Designing a minibinder against a class II aldolase/adducin family protein

The target is a class II aldolase/adducin family protein from Actinomycetes, and the binder is a 65-residue helical miniprotein.

Target sequence: MLYEKERQEVVDTCLFMVEENLVVGTAGNVSIRIGDHVVISPSGVDYATMTAKDVVVYDMAGNRVDGDLKPSSELPLHIAVYEATDAQAITHNHAYASTALGLLVDEIPPSHYYSAMFGGVVRVAPYAAFGTDELADNVAAALDGRTGALMKNHGAITIGPSLTKAVNLLPILEYICEIQLRAMSTGAPIALLDEEQMAEAVVGMASYGKQPERK

Starting binder: MTQKEAGKIFYDVLREYFGDDFNINTIFAMYIFMLERDFPLADKTPDEVRSKTRELIEEYKERRR

In silico complex, binder last:
Amino acid sequence: MLYEKERQEVVDTCLFMVEENLVVGTAGNVSIRIGDHVVISPSGVDYATMTAKDVVVYDMAGNRVDGDLKPSSELPLHIAVYEATDAQAITHNHAYASTALGLLVDEIPPSHYYSAMFGGVVRVAPYAAFGTDELADNVAAALDGRTGALMKNHGAITIGPSLTKAVNLLPILEYICEIQLRAMSTGAPIALLDEEQMAEAVVGMASYGKQPERK
Amino acid sequence: MTQKEAGKIFYDVLREYFGDDFNINTIFAMYIFMLERDFPLADKTPDEVRSKTRELIEEYKERRR
């Protein structure tokens, strides 16, 4: 099996999204780029029973390289993102808070310092029909200088230099969307961090992994 | 040096360099570069924090289009 390790990573990520309640039905998709190949989740397969052999390999021109199942219907979006960014892995889902907040704002307000994990304020790509070049262009623009974006009336996307990096952003993205929604639902003024407070938080987060490896 | 003290220095260097172009996204962009580098602040002097911050800015400049 070509890229068996990477196919298993896609399976594990899809299952993670189910376990974290980030998937509605079979709507999400995940891929890894290896040179000119894309290892991508199949269309319409239940993530709870999916195996590595169900994951498929396509080239950057959209031709099948390995695997028997139909690829995700959003393969064109994945290819376009790989062409427009330095991404080596992509996750896409229709998570509730991410999708809901995208209906209300054009960017996630930087009310929480976890926004730093995306390289900038997370944008909401304008709506376009799935499977279109317009959607791909809007998402690529939203991902300029960012490792995540929301997709208006659609869902959310994360990217990274590895699938682990892209996946680790998923709970964070849903969290910052959820807290923003909960705060907005009260109608009360939302406390914001000023720039100096945000700089302090960023420095603190950058130092976070300097603890000894004991647990 | 405390995180608050280091954060203040980091903020001041960024503001000095970026001037009117400074905003919240400047801070977030530097965080990504901090993750790619060893940026431990715990036992640093103010001048060491300034120097590290300027190194991050230079890398950012090199990657800009």
């Amino acid at each position: 099996m070509l890229y068996e390790k990477e196919r298993q990573e896609v399976v594990d990520t899809c299952l993670f999204m189910v376990e974290e309640n980030l998937v509605v039905g079979t709507a999400g998709n995940v891929s890894i780029r290896i040179g000119d190949h894309v290892v991508i989740s199949p269309s319409g397969v239940d993530y709870a029973t999916m195996t590595a052999k169900d994951v498929v390999v396509y080239d950057m021109a959209g031709n099948r390289v390995d695997g028997d199942l139909k690829p995700s219907s959003e393969l064109p979006l994945h290819i376009a993102v790989y062409e427009a960014t330095d991404a080596q892995a992509i996750t896409h889902n229709h998570a509730y808070a991410s999708t809901a907040l995208g209906l209300l704002v054009d960017e996630i307000p930087p009310s929480h310092y976890y926004s730093a994990m995306f390289g900038g304020v997370v944008r909401v790509a304008p709506y376009a029909a799935f499977g279109t070049d317009e959607l791909a262009d809007n998402v690529a623009a939203a991902l300029d200088g960012r490792t995540g974006a929301l997709m208006k009336n659609h869902g959310a996307i994360t990217i990274g230099p590895s699938l682990t990096k892209a996946v680790n952003l998923l709970p964070i993205l849903e969290y910052i969307c959820e807290i923003q929604l909960r705060a907005m639902s009260t109608g009360a003024p939302i406390a914001l961090l000023d720039e100096e407070q945000m700089a302090e938080a960023v420095v603190g987060m950058a130092s976070y992994g300097k603890q000894p490896e004991r647990k | 040096m405390t995180q608050k003290e280091a954060g203040k220095i980091f903020y001041d260097v960024l503001r000095e360099y970026f001037g009117d172009d400074f905003n919240i996204n400047t801070i977030f962009a530097m965080y990504i570069f901090m993750l790619e580098r060893d940026f431990p602040l715990a036992d640093k002097t103010p001048d060491e924090v300034r120097s590290k911050t300027r190194e991050l800015i230079e890398e950012y400049k090199e990657r800009r289009r």

The site has two main parts. A target helix running from Glu195 to Ser207 presents glutamates alongside nonpolar residues such as Met198, Val202 and Val203. Next to it lies a stretch from Pro110 to Val121, rich in small residues. The binder meets them mainly with its first two helices and adjoining loops.

All structures and binding outcomes here come from computation rather than experiment. Each trial changes the current lead, meaning the best design so far, and is compared with it.

In the first trial, the F28V, A29S and Y31V variant has a greatly weakened predicted interaction with the target. In the lead, binder Phe28 lies across target Ala116, Gly119, Gly120 and Met198, while Tyr31 reaches Met117, Val202 and Ala206. Ala29 only grazes target Gly119. The variant has no reliable placement, but short valines plausibly cannot fill the space the rings occupy.

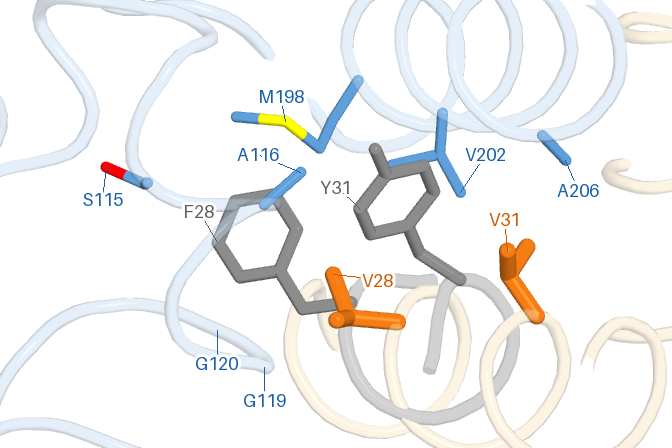
F28V and Y31V near target Ala116, Met198 and Val202, with old side chains gray, new ones orange and target residues blue. Dashes in these pictures mark polar contacts in a single prediction; the discussion ignores those that don't recur across predictions.

Carrying Y11R and A29Y, the binder is predicted to be much weaker than the current lead. Binder Tyr11 rests against target Glu195, Glu196 and Ala199. Arginine might seem suited to those acids, yet no dependable bound structure emerges. Lost packing at position 11 or crowding of target Gly119 by the new Tyr29 could be responsible.

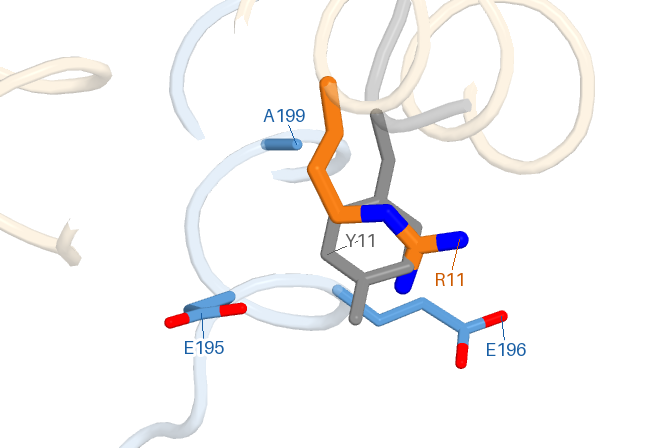
Y11R beside target Glu195, Glu196 and Ala199.

Together, I24Y, N25W and I32V are expected to make the binder far less potent. Binder Ile24 sits against target Pro110 and Met198, Asn25 hydrogen-bonds to the backbone of Val121, and Ile32 touches Met117 and Gly119. The variant's position is uncertain, though adjacent bulky rings may fit poorly and forfeit that hydrogen bond.

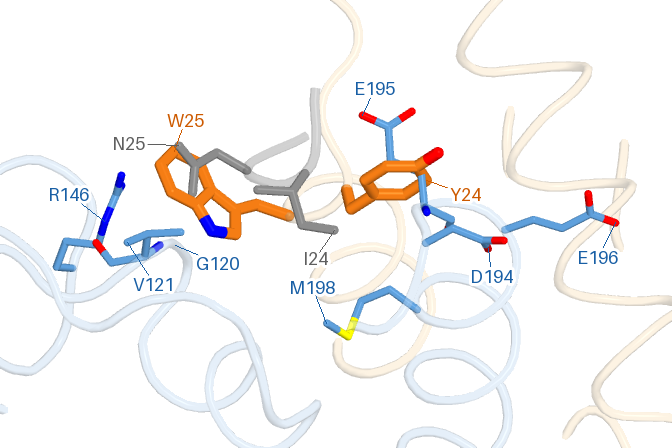
I24Y and N25W, laid onto the earlier pose, near target Val121, Glu195 and Met198.

In the Q3Y, I24Q and L41Y variant, the modelled interaction is roughly preserved. Binder Tyr3 packs against target Glu200 but loses glutamine's hydrogen bond to its backbone. Gln24 keeps target Pro110 while releasing Glu195 and Met198. Meanwhile, Tyr41 adds a hydrogen bond to target Ser207, and binder Phe39 settles against Val203. Gains may offset losses, and the starting design remains the lead.

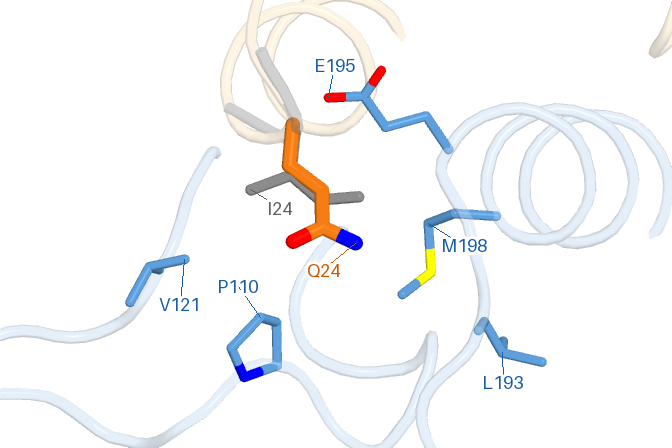
I24Q near target Pro110, Glu195 and Met198.

With K4L, K8Y and F10M, the binder is computed to be much weaker than the lead. Binder Lys4 and Lys8 lie against target Glu200 and Glu196, while Phe10 covers Ala199, Val202 and Val203. No trustworthy placement is found. Removing positive charges beside an acidic helix could hurt, as could losing the flat ring.

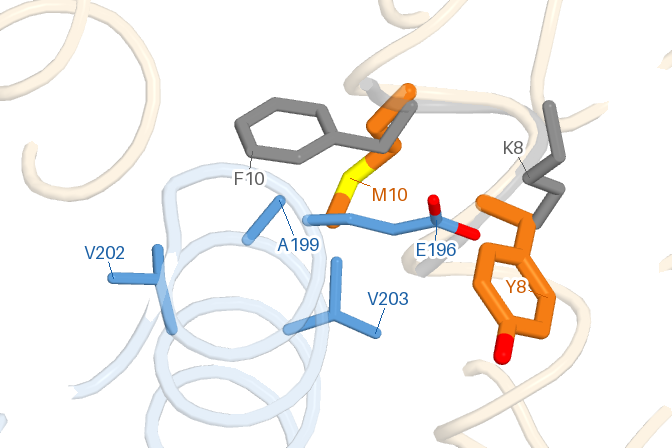
F10M and K8Y, laid onto the earlier pose, near target Glu196, Ala199, Val202 and Val203.

The changes K8I, F10L and A29I sharply lower predicted potency. The variant again lacks both the binder's lysine near target Glu196 and its ring over Val202 and Val203, and its bound position is unresolved. Being nonpolar may not be enough at position 10, although either accompanying change could explain the result.

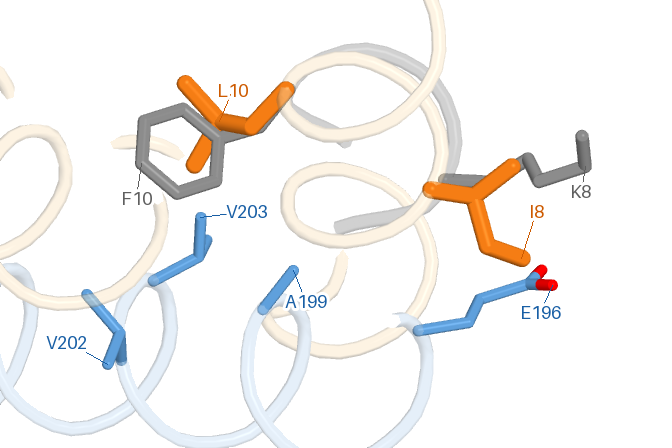
F10L and K8I, laid onto the earlier pose, near target Glu196, Ala199, Val202 and Val203.

In the I24E, I27L and D38L variant, the predicted interaction is severely weakened. Binder Ile27 normally nestles against target Met198, Ala199 and Val202, and Asp38 forms a salt bridge with Lys210. Leucine cannot make that bridge, and Glu24 would bring negative charge near target Glu195. Without a credible bound structure, these remain possible causes.

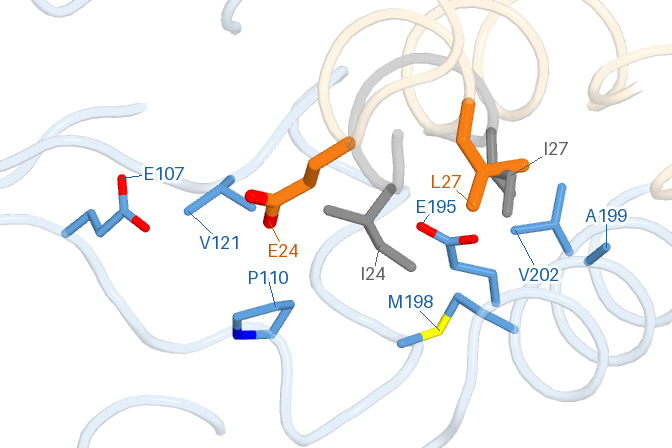
I24E and I27L, laid onto the earlier pose, near target Pro110, Glu195, Met198 and Val202.

Carrying Y11K, N23Y and F28T, the binder is expected to be far weaker than the lead. Binder Asn23 only brushes target Glu195, so the clearer losses are the rings at 11 and 28. The variant cannot be placed reliably, but small, polar threonine seems a poor cover for target Gly120 and Met198.

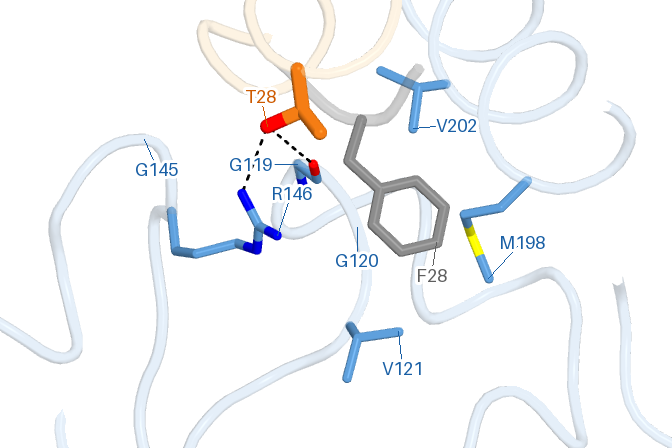
F28T near target Gly119, Gly120, Val121 and Met198.

The pair I32Q and P40G is predicted to make the binder more potent than the lead. Binder Gln32 keeps target Gly119 but leaves Met117, and Gly40 gives up proline's contact with Lys210, merely grazing Ala206. Binder Lys8, Ile24 and Phe28 also shed some packing. The contacts do not explain the gain, though glycine might relax the loop. This variant becomes the current lead.

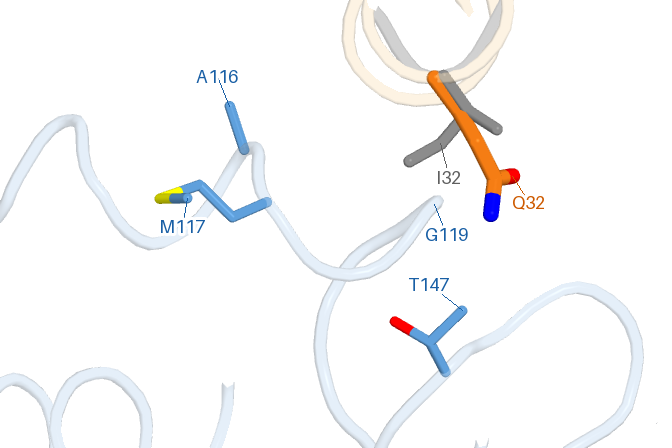
I32Q near target Met117 and Gly119.

In the K4Y, G7N and Y31M variant, the computed interaction is much weaker. Binder Lys4 loses its charge beside target Glu200, and Asn7 adds bulk where glycine sits close to Ala199 and Val203. Methionine may also fail to match Tyr31's broad coverage from target Ala116 to Ala206. No convincing placement is available to separate these possibilities.

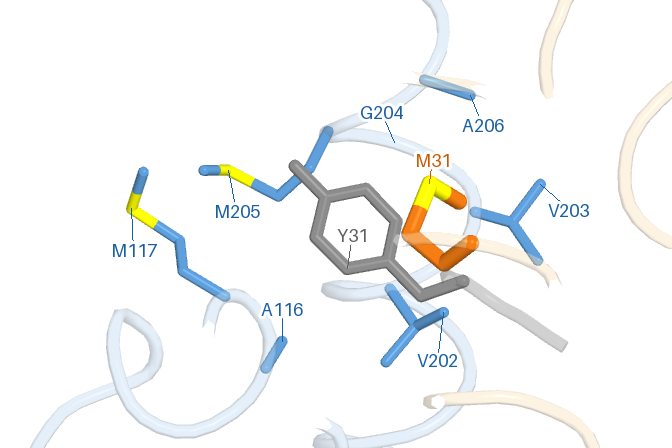
Y31M near target Ala116, Met117, Val202 and Ala206.

With Y11L, F28M and L35M, the binder is predicted to be stronger than the lead. Binder Leu11 retains target Glu195 and Glu196 but releases Ala199. Met28 retains Ser115, Ala116, Gly120 and Met198 but releases Val121, and Met35 newly reaches Ala206.

Elsewhere, binder Arg15 gains a salt bridge with target Glu195, Asn25 a hydrogen bond to Arg146, and Ala29 a backbone hydrogen bond with Gly119. Binder Lys8 loses a salt bridge with target Glu196, and Ala42 a hydrogen bond to Ser207. Rings are evidently not essential at 11 or 28, and the more flexible side chains may let the helices seat better. All three changes are carried forward.

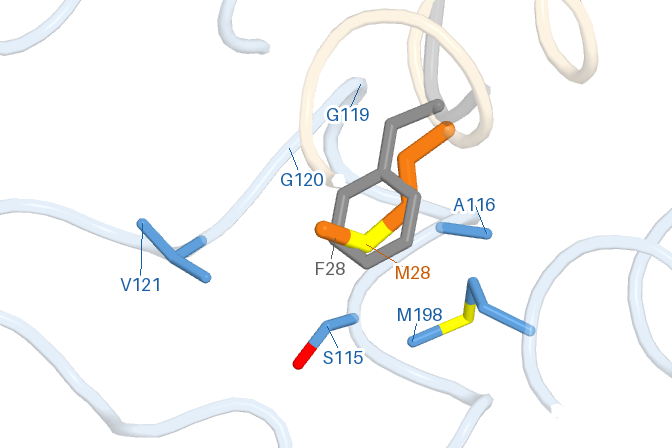
F28M beside target Ser115, Ala116, Gly120 and Met198.

Together, N23E, I27N and M34I greatly reduce expected potency. Binder Glu23 sits close to the like charge of target Glu195. Asn27 abandons isoleucine's packing against target Met198, Ala199 and Val202, and Ile34 barely reaches Ala206, where methionine contacted both it and Val202. Neighboring contacts shift too, suggesting that repulsion and lost nonpolar packing displace the binder.

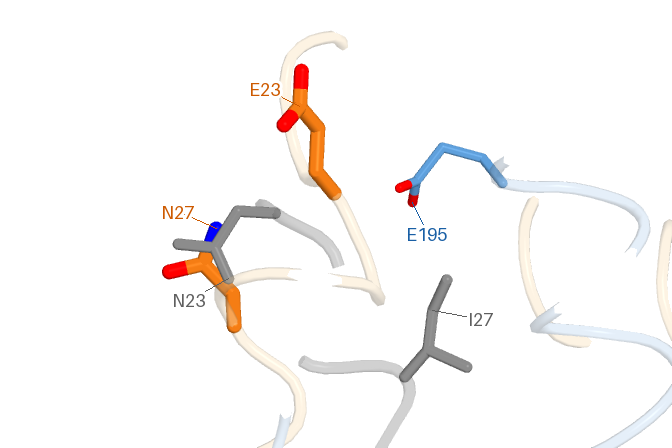
I27N and N23E near target Glu195, with the old binder laid onto the new pose.

In the K4A, M34E and R63K variant, the modelled interaction is greatly weakened. Binder Ala4 hardly touches target Glu200, and Glu34 loses methionine's hold on Val202 and Ala206, a nonpolar surface that probably disfavors charge. Lys63 loses only a glancing contact with target Asp86, while binder Phe10 slips off Ala199.

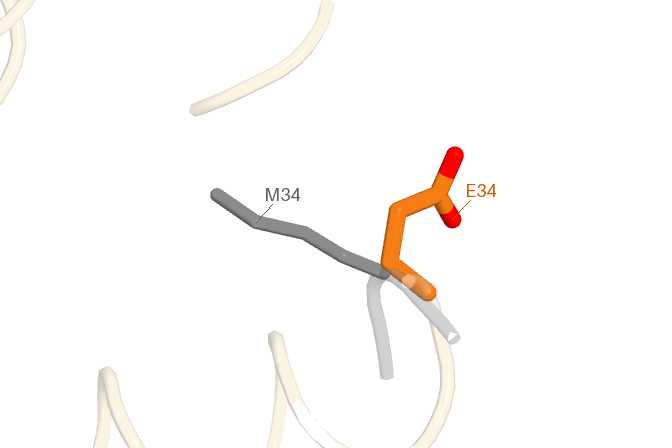
M34E, with the old binder laid onto the new pose and no target residue close enough to draw.

Carrying F39I, A42I and L56I, the binder is computed to be stronger than the lead. Binder Ile42 packs against target Val203 and Ser207, which alanine only skimmed. Ile39 remains peripheral, and Ile56 makes no lasting target contact. Binder Gln3 gains a hydrogen bond to the Glu200 backbone and Ile24 reaches target Asp194, while Gln32 and Met34 lose some packing. The added bulk at 42 is a plausible cause, though it is not tested alone. This variant becomes the lead.

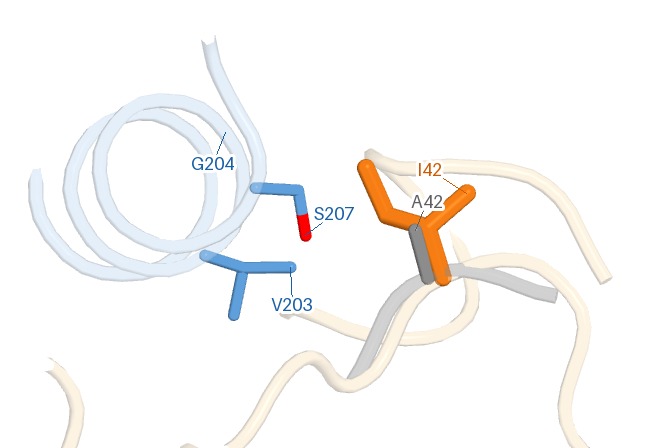
A42I beside target Val203, Gly204 and Ser207.

The changes F22V, I24V and D38G are expected to make the binder less potent than the lead. Both valines withdraw from target Glu195, and binder Arg15 loses its salt bridge there. Gly38 trades the salt bridge with target Lys210 for a backbone hydrogen bond. Binder Met28 regains target Val121, apparently too little to compensate, so the lead stands.

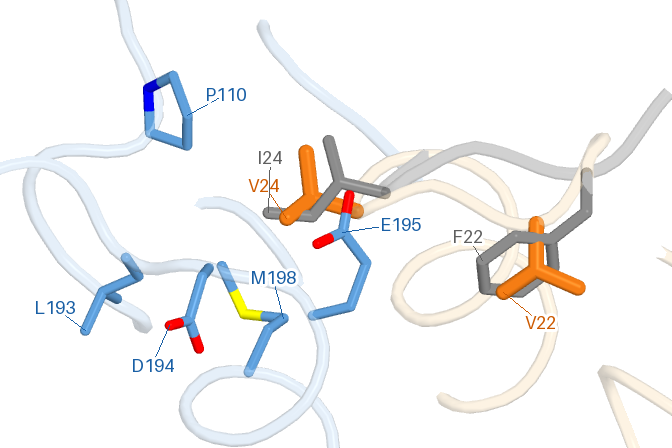
I24V and F22V near target Pro110, Asp194, Glu195 and Met198.

The best design overall combines Y11L, F28M, I32Q, L35M, F39I, P40G, A42I and L56I. It is predicted to bind far better than the start, with a confidently modelled interface.

Final binder: MTQKEAGKIFLDVLREYFGDDFNINTIMAMYQFMMERDIGLIDKTPDEVRSKTREIIEEYKERRR

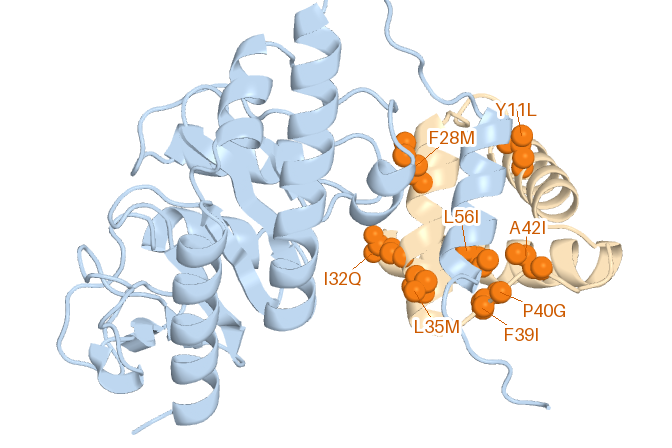
The final complex, with the target pale blue, the binder pale orange and side chains that differ from the start as orange spheres.

Because every trial combines changes, preferences at single positions are inferences. The predictions favor a nonpolar core of binder Phe10, Ile24, Ile27, Met28 and Tyr31, covering target Pro110, Ala116, Met198, Ala199 and Val202. Leucine suits position 11, methionines at 34 and 35 cover target Ala206, and Leu41 and Ile42 cover Val203.

Around that core, they favor complementary charges, pairing binder Arg15 with target Glu195, Asp38 with Lys210 and Arg63 with Asp86, and keeping Lys4 near Glu200. Binder Gln3, Asn25 and a small Ala29 supply hydrogen bonds to the target backbone. The predictions argue against short side chains at 28 or 31, losing the ring at 10, polar residues at 27 or 34, added bulk at 25 or 29, and acidic residues facing target Glu195.